# A helical minibinder against a sigma factor region 4 domain

The starting design is a 64-residue minibinder that lays two helices against its target, an RNA polymerase sigma factor 70 region 4 type 2 domain-containing protein from Aeromicrobium. Every structure and binding verdict here comes from computation, not experiment.

Target sequence: MNSTSEQHLQVLDLHGADLHAVASVLTTDPELAEQLVVVAVRTSLPDDDLGRLSGTVVRAWLDGHPEQLETIVPAAPTPLSRLHELPVHQRASLALCRFGGHTYRQAADLLELPAASVADLLTTSLRALHAAPPADGGVTTQAV

Starting design: SLEKLREILADLIRIYNGILGKFERLMKEGALSKREQTEYRMLLKIYKGDINDTEDRIEEAENQ

Modelled complex:
Amino acid sequence: MNSTSEQHLQVLDLHGADLHAVASVLTTDPELAEQLVVVAVRTSLPDDDLGRLSGTVVRAWLDGHPEQLETIVPAAPTPLSRLHELPVHQRASLALCRFGGHTYRQAADLLELPAASVADLLTTSLRALHAAPPADGGVTTQAV
Amino acid sequence: SLEKLREILADLIRIYNGILGKFERLMKEGALSKREQTEYRMLLKIYKGDINDTEDRIEEAENQ
């Protein structure tokens, strides 16, 4: 009956990449991202699916009041850097729906937002990030 | 509105194709770390999801 440790390893093997992707959308802090994934795995139940696990990651992040406690400044721009400019709930919506196995209605329920608001956030948020003038924006990660 | 949704879709597709082209070029040049490769793939997946959702909203609006 050593199911707890073996269950946690199985959850990581099955869902770990997706859970890390969820956490990476939420925060630039690699230690926080790891801690969020660990929390979800450590508190998991035997039949939890990705939707439940990713919900735990996002819930744990929100409970830490990230708008007040996010203290790590990214060292260098990464392909995901522009996502971290989005408000907390927009990042949570993208993480849940694109990597966490949620529909926009399920994400809206978790975030306590109107479903139409989450649907609008998903379809418009990245367009807004890339609407800036291209004259000096959009520099590649390597300006060779 | 339906016209605004179509404009958004066109912008998303243009952006997606631009990111994809840049990613493919940088991969060919060997200019990306493993982390950067993973993040490009995540970014592309996010935009693809937005494109699919916008297409669904357009189809829903056309059936109204």
């Amino acid at each position: 009956m050593n199911s707890t440790s073996e269950q946690h390893l199985q959850v990581l093997d099955l869902h770990g990449a997706d859970l890390h992707a969820v956490a990476s959308v939420l925060t630039t802090d690699p230690e926080l991202a790891e801690q969020l994934v660990v929390v979800a795995v450590r508190t998991s139940l035997p039949d939890d699916d990705l939707g439940r696990l990713s919900g735990t990651v996002v819930r744990a992040w929100l409970d830490g009041h990230p708008e007040q406690l996010e203290t790590i400044v990214p060292a260098a721009p990464t392909p995901l850097s522009r996502l971290h400019e989005l408000p907390v709930h927009q990042r949570a919506s993208l993480a849940l729906c694109r990597f966490g196995g949620h529909t926009y209605r399920q994400a809206a329920d978790l975030l306590e937002l109107p479903a139409a608001s989450v649907a609008d956030l998903l379809t418009t948020s990245l367009r807004a990030l890339h609407a800036a003038p291209p004259a000096d924006g959009g520099v590649t990660t390597q300006a060779v | 509105s339906l016209e605004k949704l179509r404009e958004i879709l066109a912008d998303l597709i243009r952006i997606y194709n631009g990111i994809l082209g840049k990613f493919e070029r940088l991969m060919k040049e060997g200019a990306l770390s493993k982390r950067e490769q993973t993040e490009y793939r995540m970014l592309l997946k996010i935009y693809k999801g937005d494109i699919n959702d916008t297409e669904d909203r357009i189809e829903e609006a056309e059936n109204q």

On the binder's first helix, Ile8 and Asp11 meet target Arg127, and Ile15 rests on target His130. On the second, Glu39, Tyr40, Met42, Leu43, Lys45 and Ile46 cover a largely nonpolar target surface around Pro79, Leu80 and Phe99. Binder Tyr47 reaches target Leu126 and His130, while binder Asp50 and Asp53 pair with target Arg98. All swaps are made in the binder.

## The Thr78 loop and the target's arginines

The first mutant changes arginine 35 to glutamine, where the arginine only grazes target Thr78. Predicted binding is essentially unchanged, and the starting design remains the current lead. Gln35 makes no lasting contact, which suggests that this edge position contributes little.

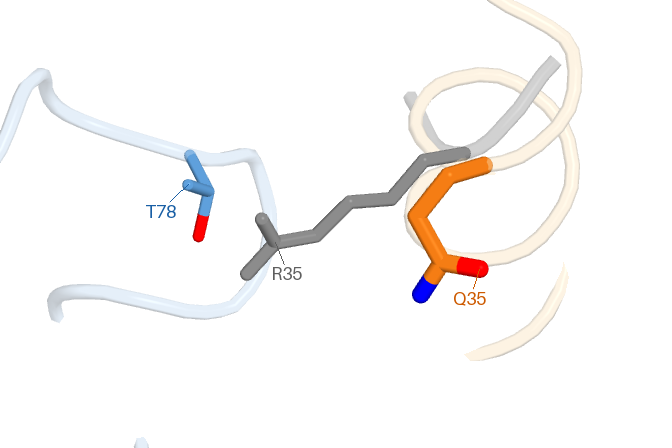
Arginine 35 to glutamine near target Thr78, with the old side chain in gray, the new one in orange and target residues in blue. Dashes in these pictures mark polar contacts in a single prediction; only those that persist from model to model count as bonds in the text.

Aspartate 11 to tyrosine replaces an acid that lies against target Arg127 and forms a salt bridge with it. The mutant scores about level with the lead and is set aside. The binder shifts, and Tyr11 merely brushes target Arg127 and His130. Either the salt bridge is dispensable here or the shift compensates for it.

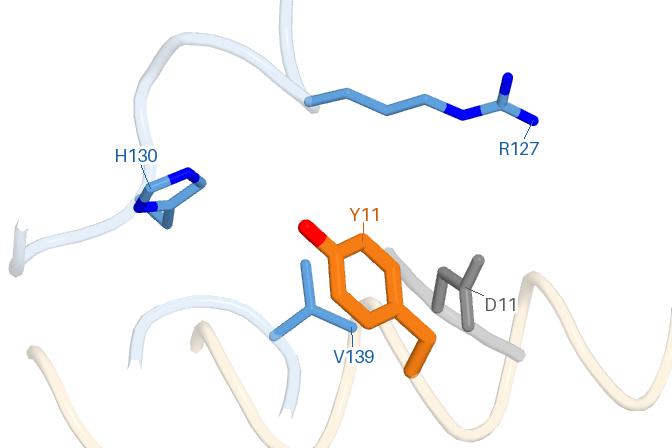
Aspartate 11 to tyrosine, with target Arg127, His130 and Val139.

The next mutant combines isoleucine 8 to valine, isoleucine 19 to lysine and aspartate 53 to glutamate. Ile8 rests on target Arg127, Ile19 skims target His130, and Asp53 pairs with target Arg98. Predicted binding is stronger, and all three swaps enter the current lead. Val8 and Lys19 behave much like their predecessors, while Glu53 keeps the salt bridge and also reaches target Thr123. Binder Leu12 gains contact with target Arg127, and binder Leu43 leaves target Leu80. Glutamate's extra reach may help, but no single swap can be credited.

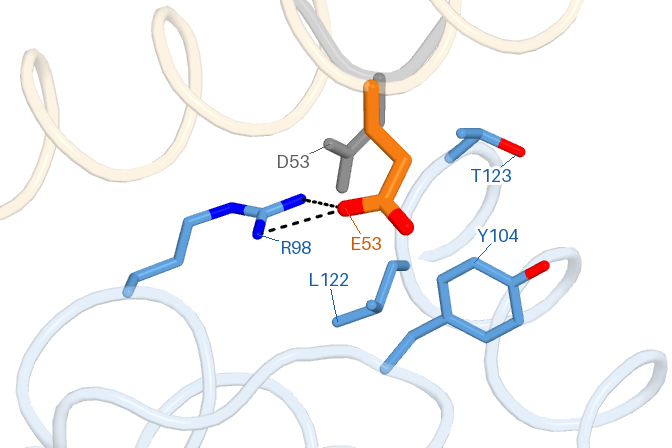
Aspartate 53 to glutamate, with target Arg98, Tyr104, Leu122 and Thr123.

Aspartate 50 to glycine removes a second-helix side chain that forms a salt bridge with target Arg98. The mutant is superior by the score and becomes the current lead. Gly50 makes only glancing contact with target Arg98, Leu122, Thr123 and Leu126. Elsewhere, binder Leu12 settles on target Thr123 and Leu126, Ile15 takes over from Val8 against target Arg127, and binder Glu39 loses a hydrogen bond to the target's Leu80 backbone. Removing a charged group from a tight, partly nonpolar site plausibly lets the helices seat better.

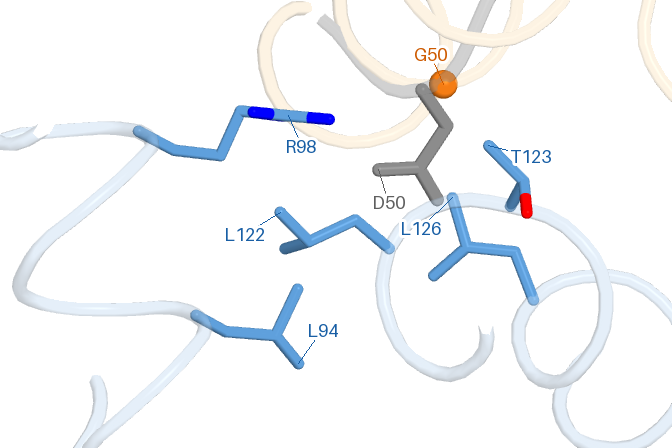
Aspartate 50 to glycine, with target Leu94, Arg98, Leu122, Thr123 and Leu126.

## Around target Thr123 and Leu126

Lysine 22 to tryptophan, glutamate 36 to isoleucine and tyrosine 47 to aspartate come together. Lys22 brushes the target's C-terminal tail, Glu36 lies on target Pro79, and Tyr47 leans on target Leu126 and hydrogen-bonds to its backbone. Predicted binding is weaker, so the lead stands. In a shifted pose, Trp22 meets target Ala143, Ile36 stays on Pro79, and Asp47 hydrogen-bonds to target His130. Binder Asp11 loses its salt bridge to target Arg127. The shift may be costly, but this mutant cannot show which swap is responsible.

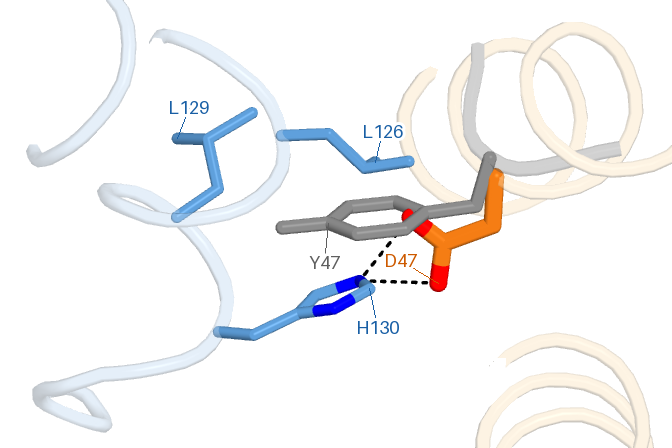
Tyrosine 47 to aspartate in the triple mutant, with target Leu126, Leu129 and His130.

Leucine 12 to tyrosine enlarges a first-helix residue that sits against target Thr123 and Leu126. The result is inferior by the score and is not kept. Tyr12 retains those contacts and adds hydrogen bonds to the target backbone at Leu122 and Thr123, while binder Glu53 trades its Thr123 contact for a salt bridge with target Arg98. Accommodating a bulky ring and its hydroxyl may cost more than the new bonds return.

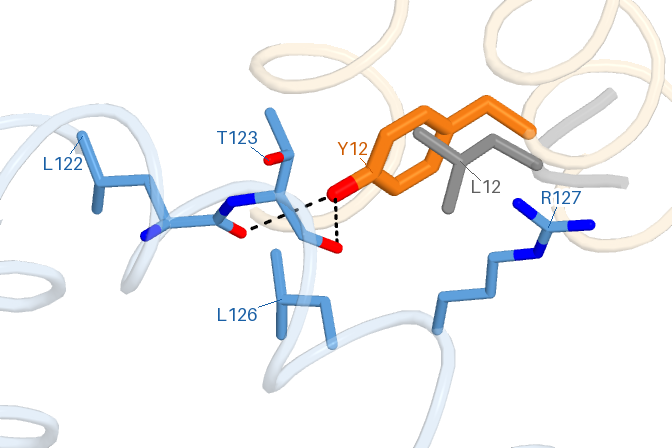
Leucine 12 to tyrosine, with target Leu122, Thr123, Leu126 and Arg127.

Tyrosine 47 to arginine puts a flexible cation where the ring meets target Leu126 and bonds to its backbone. Predicted binding is far weaker, and the swap is dropped. The binder can no longer be placed reliably, so there are no new contacts to interpret. Repulsion is one possible cause, since this face of the target already carries Arg98 and Arg127.

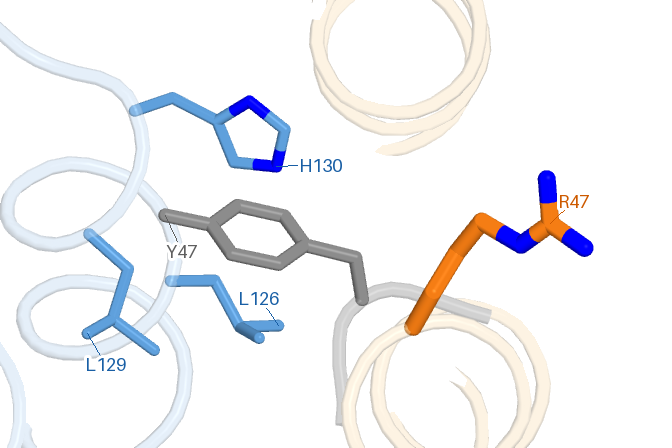
Tyrosine 47 to arginine, with target Leu126, Leu129 and His130.

Valine 8 to isoleucine restores the starting residue at a position now touching target Thr123 and Thr124. Predicted binding hardly moves, and the lead keeps valine. Ile8 contacts Thr123, which binder Leu12 gives up. Either branched side chain appears adequate.

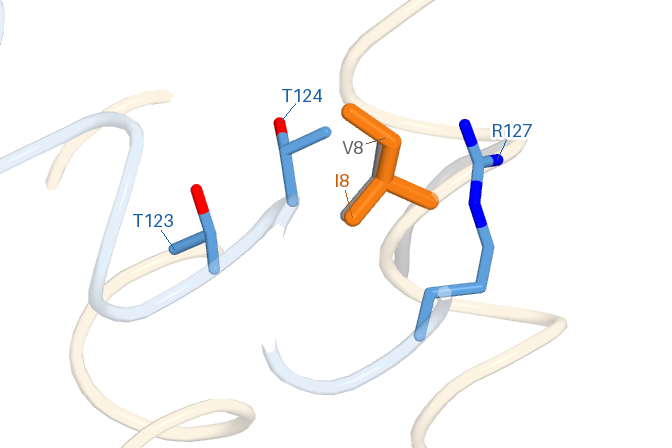
Valine 8 to isoleucine, with target Thr123, Thr124 and Arg127.

## The patch at target Arg98 and Phe99

Isoleucine 46 to valine trims a residue that nestles against target Arg98, Phe99 and Leu126, with a backbone hydrogen bond to Arg98. The mutant is comparable by the score, and isoleucine stays. Val46 preserves all these interactions, so the extra carbon seems unnecessary.

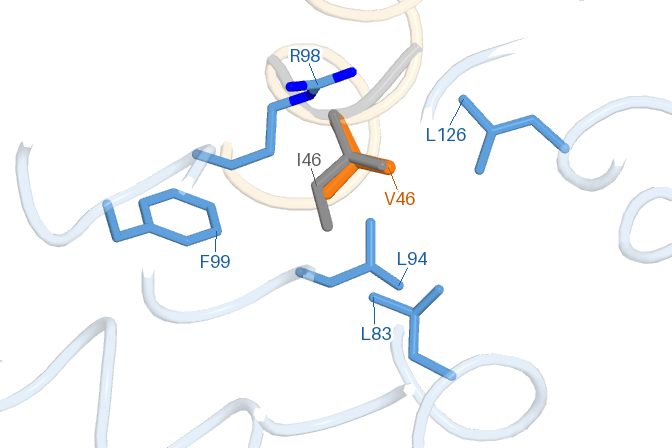
Isoleucine 46 to valine, with target Leu83, Leu94, Arg98, Phe99 and Leu126.

Glycine 49 to glutamine adds a side chain where the binder's backbone hydrogen-bonds to target Arg98. Predicted binding weakens, leaving the lead as it is. Gln49 lies against Arg98 without that bond. Although binder Glu39 and Glu53 gain polar interactions, the first helix loses packing against target Thr123 and Arg127. The added bulk may prevent the close approach that glycine allows.

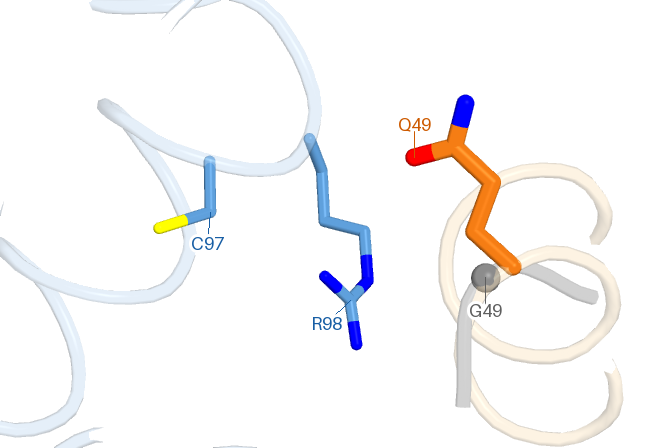
Glycine 49 to glutamine, with target Cys97 and Arg98.

## Along target Arg127 and His130

Valine 8 to glutamine makes the residue beside target Thr123 and Thr124 longer and polar. Predicted binding is much the same, and valine is retained. Gln8 only skims target Thr123 and Arg127. Together with the isoleucine mutant, this suggests a tolerant position.

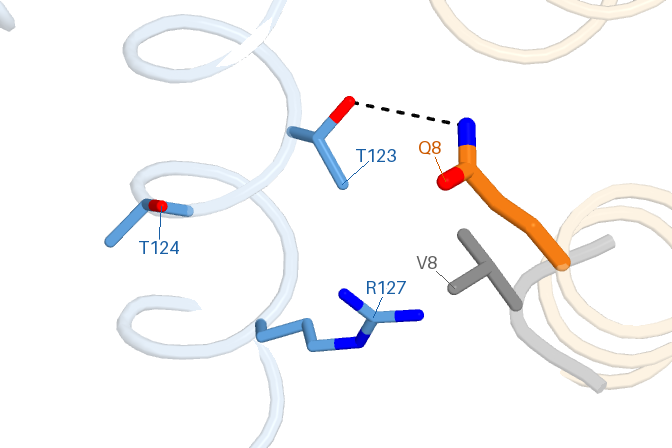
Valine 8 to glutamine, with target Thr123, Thr124 and Arg127.

Tyrosine 47 to aspartate now appears alone, removing the ring and hydroxyl that engage target Leu126. It roughly ties with the current lead, which keeps tyrosine. Asp47 hydrogen-bonds to target His130, binder Leu43 gains target Pro79, and binder Glu53 pairs with target Arg98, while binder Asp11 parts from target Arg127. These changes may balance. The ring thus seems replaceable, and this swap alone does not explain the weaker prediction for the triple mutant that contains it.

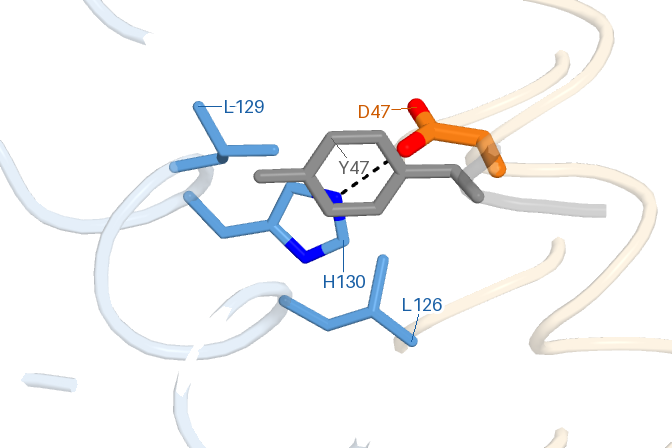
Tyrosine 47 to aspartate alone, with target Leu126, Leu129 and His130.

Isoleucine 15 to threonine alters a side chain that spans target Arg127 and His130. The mutant is inferior by the score and is discarded. Thr15 touches His130 and hydrogen-bonds to it but no longer reaches Arg127, and binder Lys19 loses the hydrogen bond it makes to His130 in the lead. Threonine seems to give up nonpolar coverage merely to exchange one hydrogen bond for another.

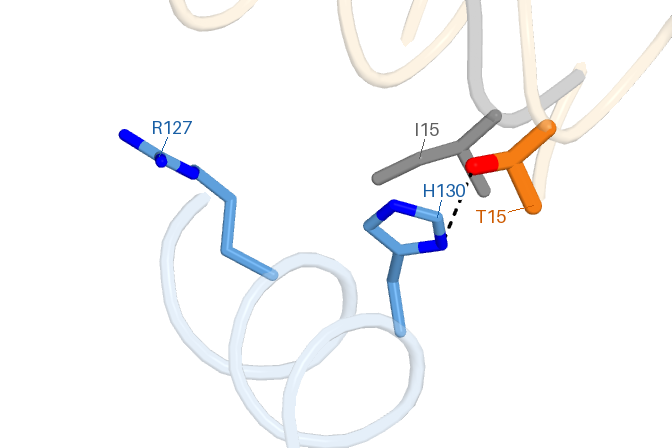
Isoleucine 15 to threonine, with target Arg127 and His130.

Aspartate 11 to glutamate lengthens the acid that lies against target Arg127 in a salt bridge. Predicted binding is stronger, making this mutant the current lead. Glu11 engages Arg127 in the same ways. On the second helix, Glu39 bonds to the target's Leu80 backbone, Glu53 pairs with target Arg98, and Arg57 meets target Tyr104, although binder Leu12, Ile15 and Ile46 lose some packing. The longer side chain may maintain the salt bridge while letting the rest of the binder settle.

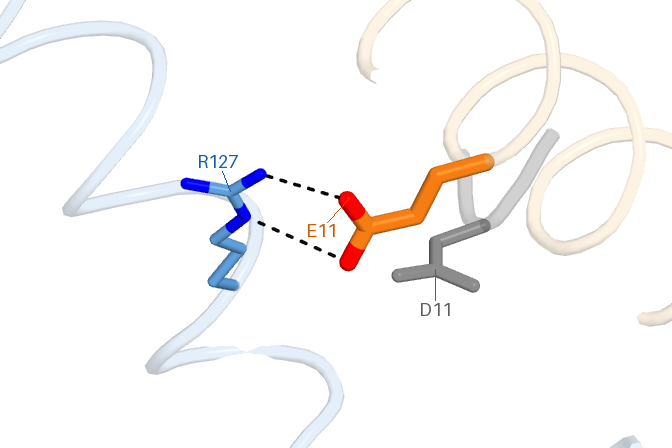
Aspartate 11 to glutamate, with target Arg127.

Lysine 19 to serine shortens a first-helix residue that hydrogen-bonds to target His130. The mutant is far inferior by the score, and lysine stays. Ser19 finds no stable partner. Binder Leu43 and Arg57 come away from target Leu80 and Tyr104, and binder Tyr47 loses its bond to the target's Leu126 backbone. Serine is probably too short to reach His130, and the distant losses suggest that Lys19 helps orient the whole binder.

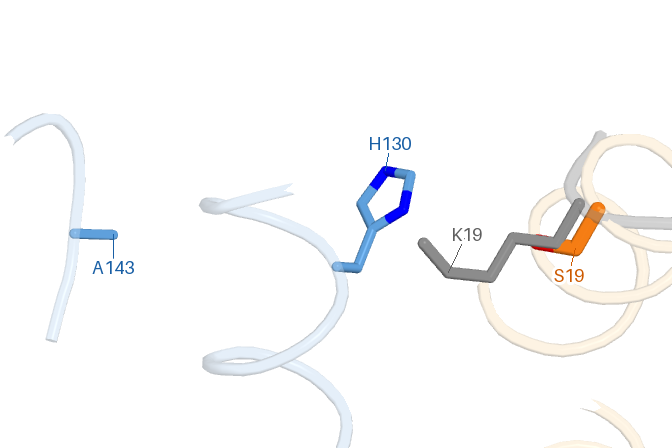
Lysine 19 to serine, with target His130 and Ala143.

## The binding face of the second helix

Another mutant joins lysine 22 to glutamine, glutamate 39 to alanine and tyrosine 47 to glutamine. In the current lead, Lys22 has no settled target contact, and Glu39 grips target Thr78, Pro79 and Leu80. Tyr47 rests on target Leu126 and bonds to the backbone there and at His130. Predicted binding is much weaker, and none of the swaps is kept. The binder docks differently, with Gln22 still unengaged and Ala39 and Gln47 faintly touching the target's own Leu12 and Leu9. Losing hydrogen bonds at separate sites may undo the original pose, though the effects cannot be separated.

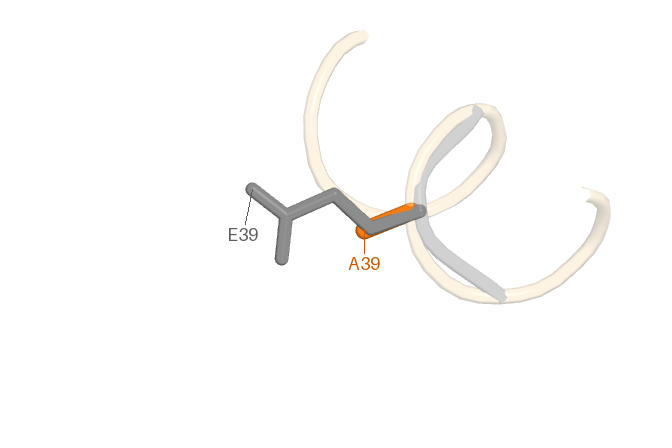
Glutamate 39 to alanine, with the old binder overlaid on the new pose and no target residue near enough to draw.

Glycine 50 to proline places a rigid ring where glycine lightly contacts target Arg98 and Leu126. Predicted binding is far weaker, and glycine remains. Pro50 presses on both residues, and binder Ile46 and Tyr47 gain target Leu129, but binder Glu11 and Leu12 lose their holds on target Arg127 and Leu126. Proline lacks the amide hydrogen a helix needs and takes up more room, so it probably distorts the second helix or levers the first away.

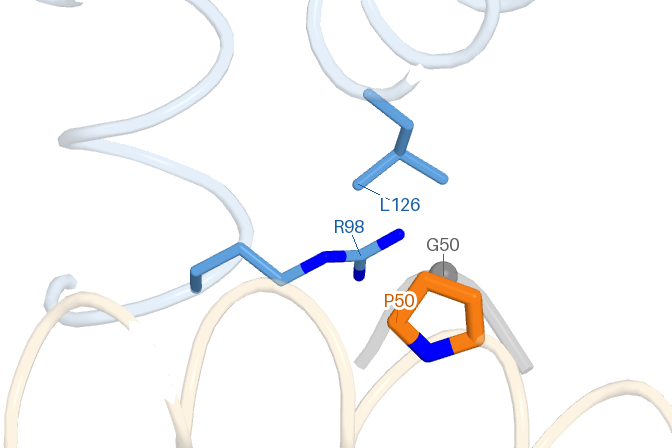
Glycine 50 to proline, with target Arg98 and Leu126.

## The whole interface

The best design carries isoleucine 8 to valine, aspartate 11 to glutamate, isoleucine 19 to lysine, aspartate 50 to glycine and aspartate 53 to glutamate. Its predicted binding is far stronger than that of the starting design, and its interface is modelled with confidence.

Final design: SLEKLREVLAELIRIYNGKLGKFERLMKEGALSKREQTEYRMLLKIYKGGINETEDRIEEAENQ

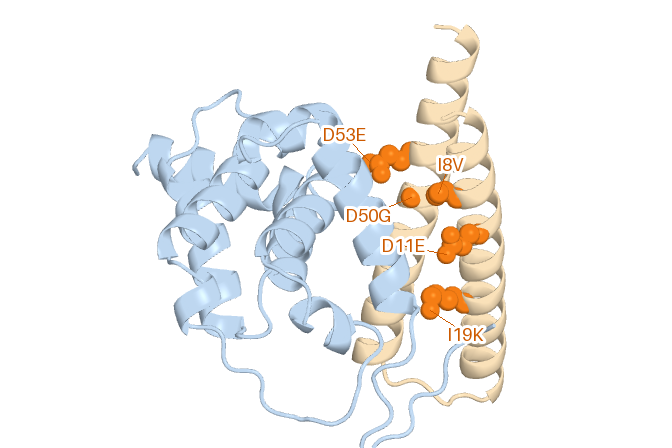
The final complex, with the target in pale blue, the binder in pale orange and side chains that differ from the start as orange spheres.

The predictions favor a binder that covers the target's nonpolar surface and meets the surrounding charges with long side chains. Binder Met42 and Ile46 cover target Phe99, with valine also accepted at 46, while binder Glu39, Tyr40 and Leu43 hold the stretch from target Thr78 to Leu80. Binder glutamates 11, 53 and 60 pair with target Arg127, Arg98 and Arg105, respectively, though only at 11 is glutamate's advantage isolated.

Along the target helix bearing Leu126 and His130, the predictions prefer leucine to tyrosine at binder position 12, nonpolar isoleucine to threonine at 15, and the reach of lysine at 19. Position 47 accepts tyrosine or aspartate, each with its own hydrogen bonding, while 8 and 35 tolerate the swaps tried. Opposite target Arg98, glycine is favored at both 49 and 50, even at the price of a salt bridge from 50. The changes to avoid, by these predictions, are added bulk at 49, proline at 50, arginine at 47, serine at 19, and the joint replacement of Lys22, Glu39 and Tyr47 with glutamine, alanine and glutamine.